Engineer: The target is (S)-2-hydroxy-acid oxidase from Sphingopyxis macrogoltabida.

Target sequence: MKGRPPSWNPFAGLYPHTWTEVIEFGSKGRLGMPAAVRRRLTWFESATAQGLLATLEPNGRAKLDAWEDHGNEVVQLVRKAIDAASSGKSDMALAALDRYLHISVEDNGRLVAPSNMVSHLDPTGTGKARVVVRDDELWLWSEIKWEAERKDRLALLHRQ

Starting nanobody, numbered sequentially along the chain: QVQLQESGGGLVQAGGSLRLSCTASGRTSKIISTGWFRQAPGKDREFVAAIFSFDISLDNAGSVKGRFTISRDNAKNTVYLQMNSLKPEDTAVYYCAAGYVSFTINPDDYDYWGQGTQVTVSS

Structure prediction before any mutation:
């Protein structure tokens, strides 16, 4: 018996090389990164030593990067924001603390989503988030926001 | 699978100083945040200070305003809270906490907690 063909990806026509799946939050915000996701990223296994940078972005999204790639820049930004809070610019400090997170990665790709990340990705408490891997990048989406954009993505296919 | 042991609490007169210690044991290699929280009788738990990976630290400027300094000795797996210019309102049980995420003051983001050490500041 021959090997199976590659998994069908319904987004291949819109976003070539895109992998997506739903994942569920465990207790205290635990998220297990599936093996299918981890093996699609050239950097994920080596990144577990220093952890991940989570950057919270608009529209219920978070980008995950290797901490090693951007951590020094983020440290400087967070330090600057903390210094600004001491001088009375507390809104800027809170925005920086809300946006950038350093996260450990446990064995088997498990990580902890802190409370502000859970609120960002799952504002209505569904217990779910959307993983999107494209161009060697790892994104988490609010499932609600992902589904709200689905109509627009399907409309593009309709024009074909 | 991480244990935290606080020490250094006690009775001190107002204006005095104490140094609290938090020693971590077990599987500590993935811990990237260590913080101090305190709880006075009848009050909610309050963030005091935390130290994160890469020596970033944060304190509760509203309540401690530069009187407390957090530091780390990695060789001893120990985090210190130096408390200076102590006031009676600093009287509380002080808890050490540790977790896997940085840049947070929310106690729900810390996975491991010590038993607490009492600090009492007399007038």
């Amino acid at each position: 018996m021959k090997g199976r063909p590659p998994s069908w990806n319904p987004f291949a026509g819109l976003y070539p090389h895109t992998w997506t799946e739903v994942i569920e939050f465990g207790s205290k915000g635990r998220l297990g990164m599936p093996a299918a996701v981890r093996r699609r990223l050239t950097w994920f296994e080596s990144a577990t030593a220093q952890g991940l940078l989570a950057t919270l972005e608009p529209n219920g999204r978070a980008k995950l990067d290797a901490w090693e790639d951007h951590g020094n820049e983020v440290v400087q930004l967070v330090r600057k924001a903390i210094d600004a809070a001491s001088s009375g610019k507390s809104d800027m400090a809170l925005a920086a603390l809300d946006r950038y997170l350093h996260i450990s990665v446990e064995d088997n790709g498990r990580l902890v989503a802190p409370s502000n990340m859970v609120s960002h990705l799952d504002p209505t408490g569904t217990g779910k988030a959307r993983v999107v891997v494209r161009d060697d990048e790892l994104w988490l989406w609010s499932e609600i926001k992902w589904e709200a954009e689905r109509k627009d993505r399907l409309a593009l296919l309709h024009r074909q | 699978q991480v244990q935290l042991q606080e020490s250094g609490g006690g009775l001190v007169q107002a204006g005095g100083s104490l140094r609290l210690s938090c020693t971590a044991s077990g599987r500590t290699s993935k811990i990237i945040s260590t913080g101090w929280f305190r709880q006075a009788p009848g009050k909610d738990r309050e963030f005091v200070a935390a130290i994160f990976s890469f020596d970033i630290s944060l304190d509760n400027a509203g309540s401690v305003k530069g009187r407390f300094t957090i530091s780390r000795d990695n060789a001893k797996n120990t985090v210190y809270l130096q408390m200076n210019s102590l006031k009676p309102e600093d009287t509380a049980v002080y808890y050490c906490a540790a977790g896997y995420v940085s840049f947070t003051i929310n106690p729900d983001d810390y996975d491991y907690w010590g038993q607490g050490t009492q600090v009492t500041v007399s007038s």

Analyst: All structures here are modeled, so every effect on binding is a prediction, not a measurement.

Engineer: Binder L58, in CDR2, rests against target I82 on a helix. What does L58I do?

Analyst: Predicted affinity is essentially unchanged, and the starting design remains the incumbent. The isoleucine meets target L94 instead, while binder V101 loses touch with target I103. Either aliphatic side chain seems to suit this hydrophobic patch.

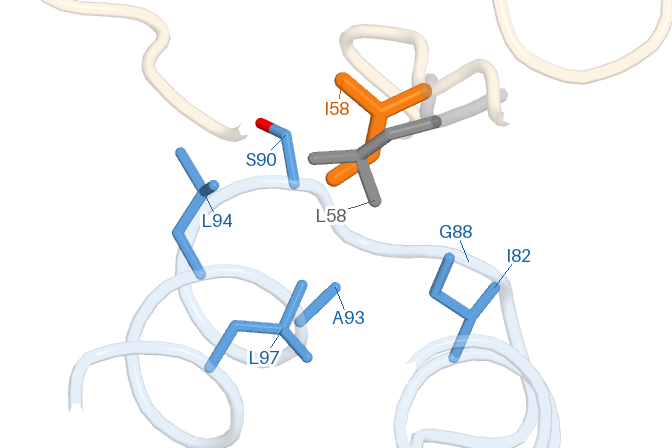
L58I, with the old side chain gray, the new one orange, and target residues including I82 and L94 blue. Dashes in these pictures mark polar contacts in a single prediction; the discussion ignores those that don't recur across predictions.

Engineer: In CDR3, binder S102 forms a backbone-to-backbone hydrogen bond with target H102, on a strand. What about S102Y?

Analyst: It is predicted to destabilize the complex severely. No reliable binding pose emerges, so its contacts are unknown. Where backbones pair this closely, there may be no room for a ring.

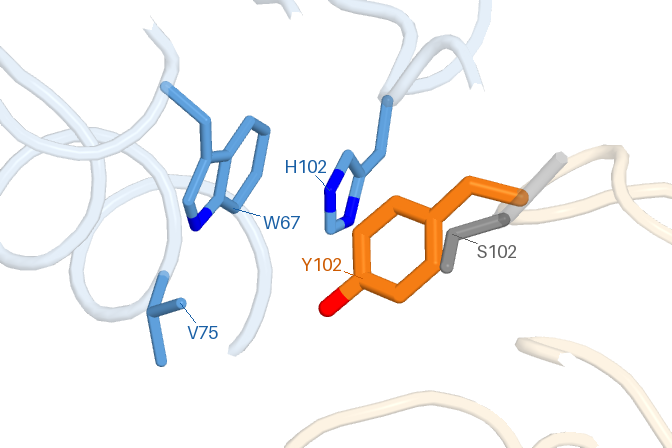
S102Y with target W67, V75 and H102.

Engineer: Binder V101, also in CDR3, touches target I103, V112 and P114. How does V101H fare?

Analyst: It scores level with the incumbent and is not kept. Histidine covers the same residues, suggesting some tolerance for size and polarity. Elsewhere, binder K30 gains a salt bridge to target D107, while binder F103 loses target W67 and L101.

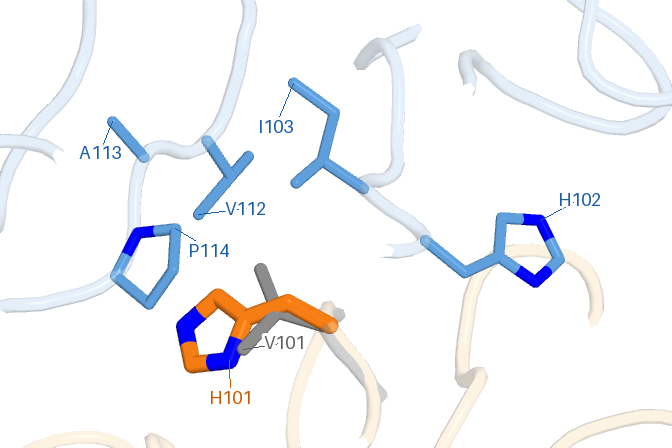
V101H with target I103, V112 and P114.

Engineer: Binder D109 in CDR3 lies against target P114 and hydrogen-bonds to the backbone and side chain of target S115. What happens with D109K?

Analyst: Predicted affinity decreases sharply, and the binder cannot be placed with confidence. Lysine is longer, oppositely charged and unable to accept hydrogen bonds as a carboxylate does, so it probably cannot hold target S115 in the same way.

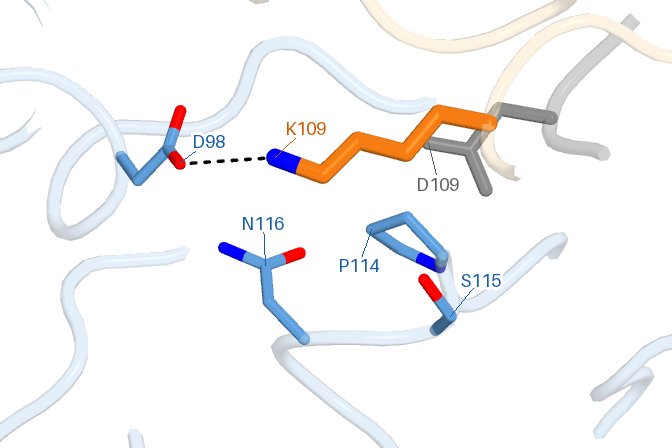
D109K with target D98, P114, S115 and N116.

Engineer: Binder F103 in CDR3 sits among target W67, V78, L101 and H102. And F103Q?

Analyst: Predicted affinity holds about steady, and the incumbent stays. Glutamine retains target V78 and hydrogen-bonds to the backbone of target Y100. Binder K30 adds a salt bridge to target D107, and binder S102 a bond to the target H102 backbone. These polar gains may offset the lost aromatic packing.

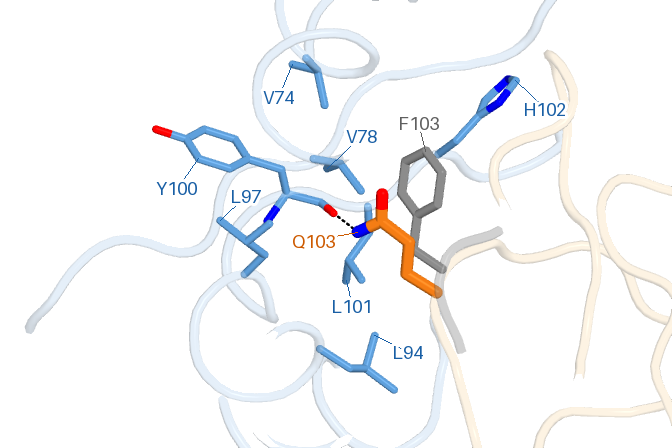
F103Q with target V78, Y100, L101 and H102.

Engineer: Back at binder S102, whose backbone pairs with target H102, what does S102Q give?

Analyst: This variant scores far below the incumbent and has no dependable pose. Glutamine is polar like serine, so polarity alone appears insufficient, and its extra bulk may be the obstacle.

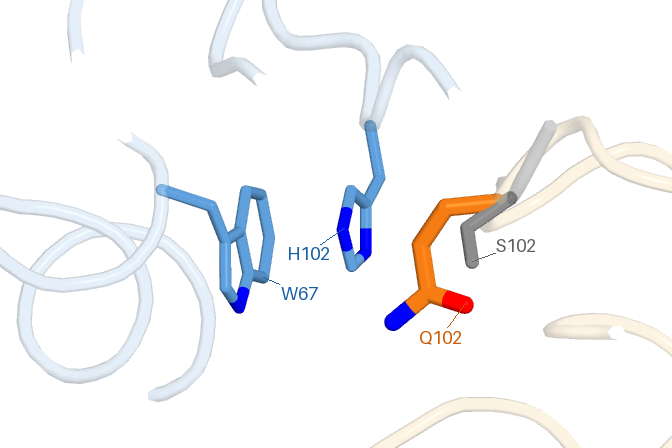
S102Q with target W67 and H102.

Engineer: Binder Y100 in CDR3 pairs its backbone with target S104 and leans on target S104 and V112. What about Y100R?

Analyst: It is predicted to improve binding, and this variant becomes the incumbent. The pairing persists, and the binder's backbone also bonds to the target S104 side chain. Binder K30 and S53 gain packing on target S104 and H102, respectively. However, the arginine sits near the like-charged target R30, which loses its salt bridge to binder D111. A closer fit along the strand may outweigh that cost.

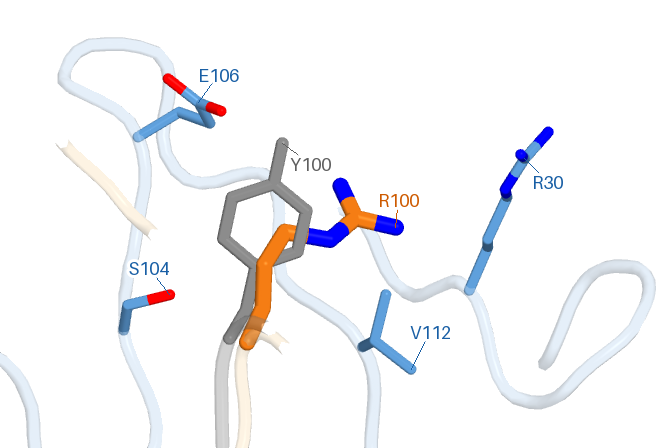
Y100R with target R30, S104, E106 and V112.

Engineer: In CDR1, binder I32 lies across target H102, I103 and S104. How does I32N compare?

Analyst: It is predicted to impair binding greatly. Asparagine hydrogen-bonds to target S104 but gives up the packing, and binder S53 stops packing against target H102. The new bond apparently cannot replace a nonpolar cover over this strand.

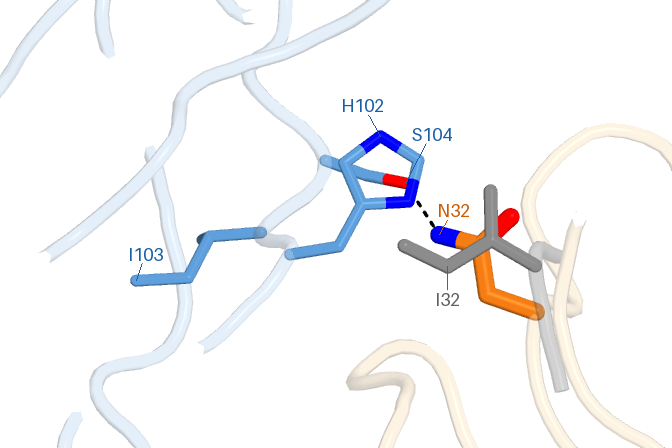
I32N with target H102, I103 and S104.

Engineer: Binder I56 in CDR2 contacts target V75 and V78 on a helix. What follows from I56Y?

Analyst: Predicted affinity decreases steeply. The model finds no trustworthy arrangement of the complex. A compact aliphatic group plausibly fits against these valines better than a long ring with a polar tip.

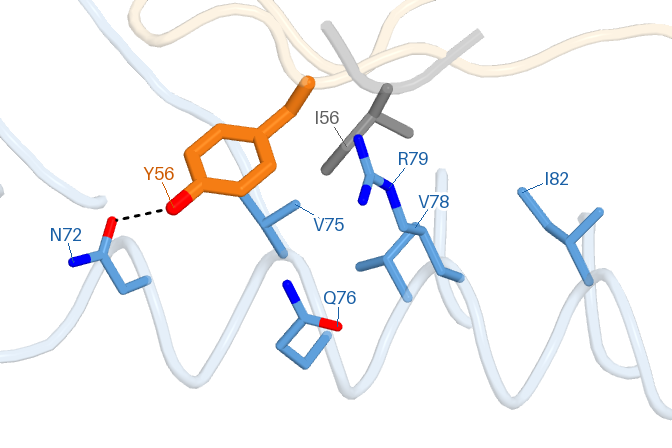
I56Y with target V75, V78, R79 and I82.

Engineer: What if binder S102, at its backbone pairing with target H102, takes the edit S102V?

Analyst: That is predicted to destabilize the complex strongly, again leaving the pose uncertain. Valine is only modestly larger, yet it fares like tyrosine and glutamine. The position probably needs serine's small size, its hydroxyl, or both.

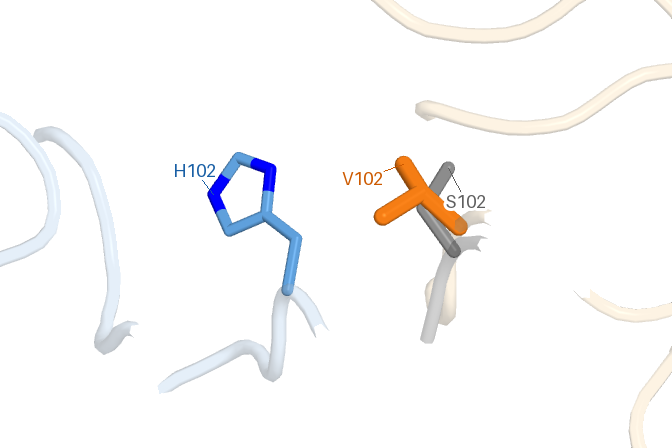
S102V with target H102.

Engineer: Binder S53 in CDR2 both touches and hydrogen-bonds to target H102. What does S53Y do?

Analyst: It scores below the incumbent. Tyrosine still lies against target H102, but the hydrogen bond disappears. Binder F103 and I105 pick up target L97 and L94, respectively, which seems too little to compensate.

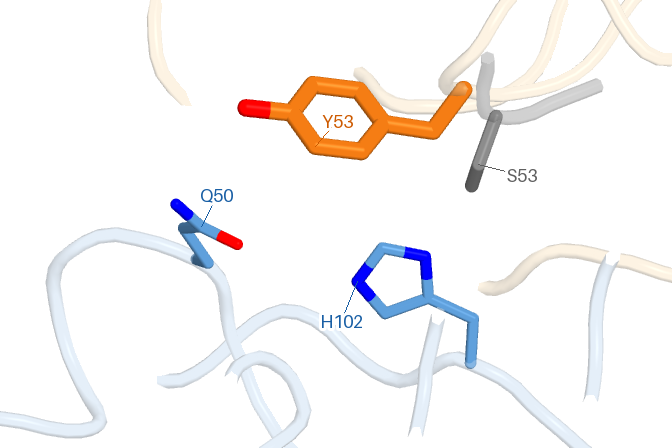
S53Y with target Q50 and H102.

Engineer: And S53W, replacing the same binder serine that bonds to target H102?

Analyst: Predicted affinity decreases here too. Tryptophan reaches target Q50 and H102 without the hydrogen bond, and binder I56 loses target V78. Both aromatic edits suggest that added surface is worth less here than a small, well-placed hydroxyl.

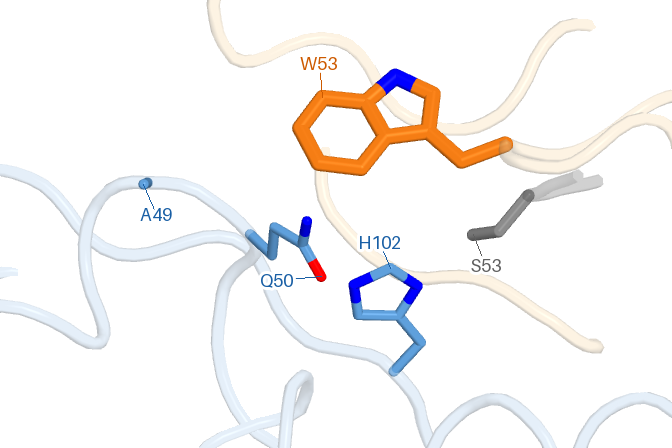
S53W with target A49, Q50 and H102.

Engineer: Next door in CDR2, binder F54 presses on target W67 and V75. How does F54V come out?

Analyst: It scores about even with the incumbent, which stays. Valine makes no lasting contact with the target, and binder S53 loses its packing on target H102. Despite its contacts, the phenyl ring appears to bring little net benefit.

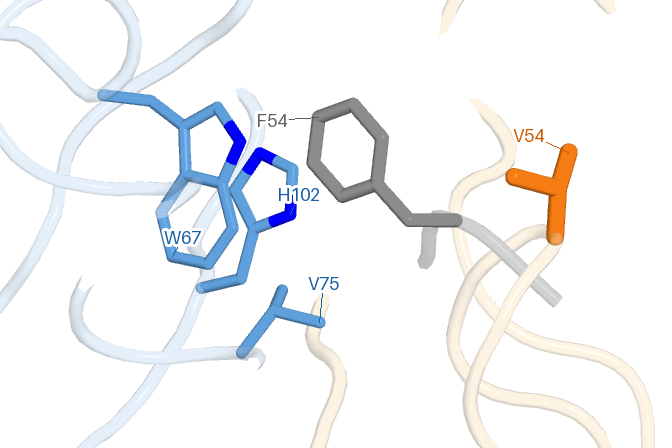
F54V with target W67, V75 and H102.

Engineer: Binder K30 in CDR1 hydrogen-bonds to the backbones of target T48 and V105. It also touches target S104 and bonds to it through its own backbone. What about K30R?

Analyst: The edit is predicted to impair binding. Arginine keeps the backbone bond to target S104 and meets target E106, but the bonds to T48 and V105 vanish. Binder F103 also loses target H102. The charge is the same, so lysine's compact ammonium tip probably fits those backbone carbonyls better than a broad guanidinium does.

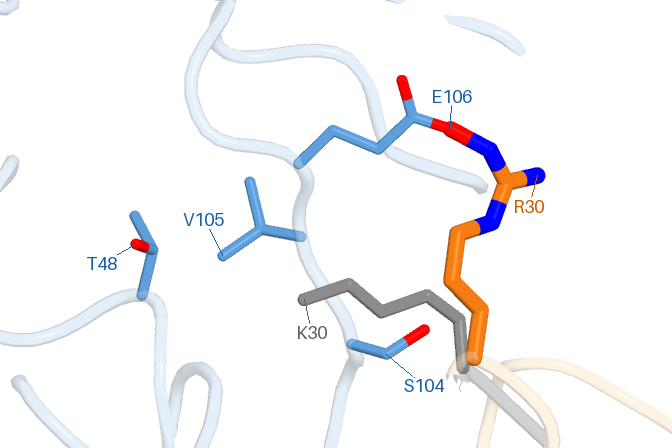
K30R with target T48, S104, V105 and E106.

Engineer: Returning to binder I32, over target H102, I103 and S104, what does I32P do?

Analyst: It scores far below the incumbent, with no credible pose to inspect. Proline restricts the backbone and lacks an amide hydrogen, so it may distort CDR1 as well as sacrifice the packing that asparagine also lacks.

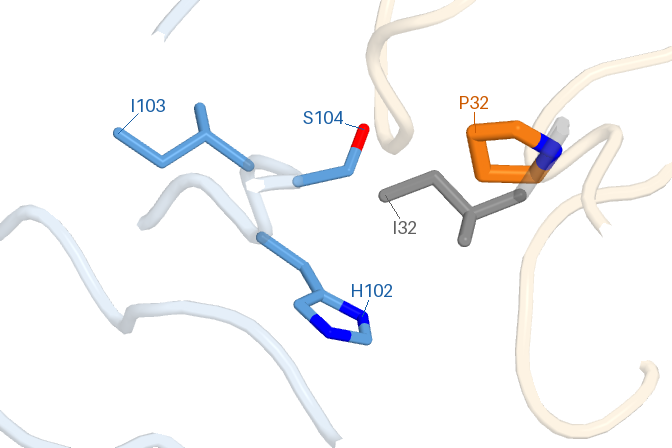
I32P with target H102, I103 and S104.

Engineer: Binder T104 in CDR3 has no persistent contact with the target. What happens with T104V?

Analyst: Predicted affinity increases, so the incumbent now carries Y100R+T104V. Valine settles against target P114. Exchanging a hydroxyl for a methyl preserves the branched shape and likely gives the proline ring a more suitable nonpolar neighbor.

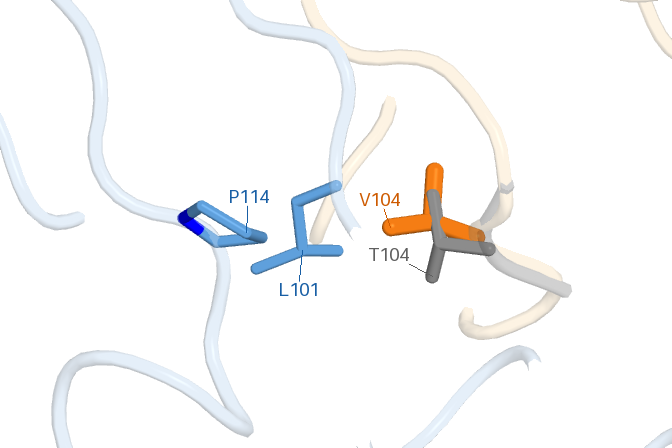
T104V with target L101 and P114.

Engineer: Binder F54 still rests on target W67 and V75. What does F54G give?

Analyst: It is predicted to stabilize the complex and is carried forward. The glycine backbone hydrogen-bonds to target R79, and binder S53 now reaches target W67. Since F54V also removes the ring and changes little, the gain probably comes from glycine letting the loop adopt a shape that valine cannot.

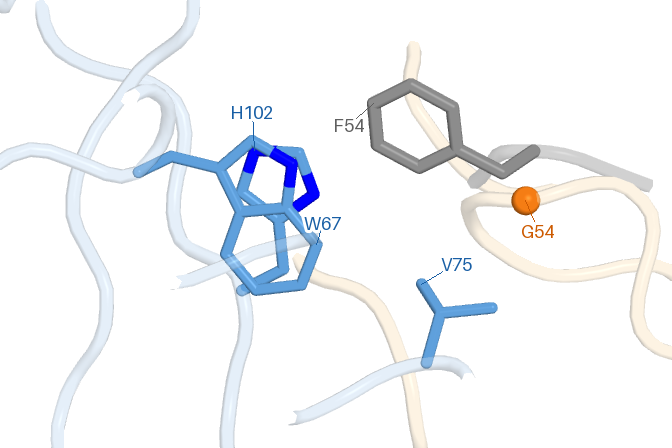
F54G with target W67, V75 and H102.

Engineer: Which design is best overall?

Analyst: Y100R+T104V+F54G scores far above the starting design, and its interface is predicted with confidence.

Final sequence: QVQLQESGGGLVQAGGSLRLSCTASGRTSKIISTGWFRQAPGKDREFVAAIFSGDISLDNAGSVKGRFTISRDNAKNTVYLQMNSLKPEDTAVYYCAAGRVSFVINPDDYDYWGQGTQVTVSS

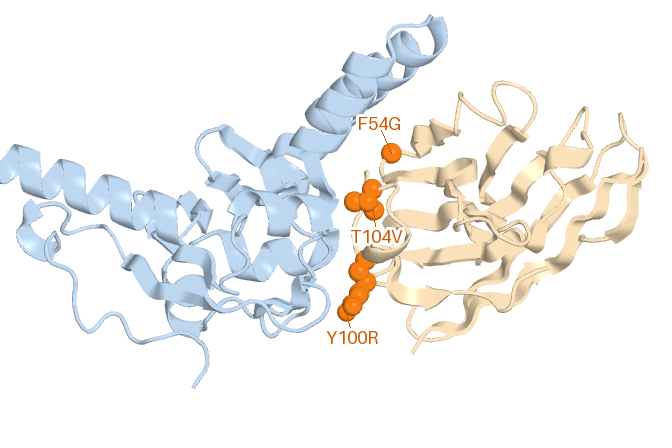
The final complex, with the target pale blue, the binder pale orange and the side chains changed by Y100R+T104V+F54G as orange spheres.

Engineer: What does this target want from a binder?

Analyst: The predictions favor a CDR3 backbone that pairs with the target strand, binder positions 100 and 102 meeting target S104 and H102. Arginine is preferred over tyrosine at binder 100, and small serine at 102. Around that pairing they favor precisely placed polar groups: binder K30 for the backbones of target T48 and V105, binder S53 for target H102, and binder D109 for target S115.

They also favor compact aliphatic side chains, with binder I32 over the strand, I56 against the helix and V104 beside target P114. Glycine is preferred at binder 54, where the backbone can reach target R79. Binder positions 58, 101 and 103 tolerate the replacements tried.

On the binder, the predictions argue against enlarging S102, putting aromatic rings at 53 or 56, placing asparagine or proline at 32, reversing the charge at 109, and even exchanging lysine for arginine at 30.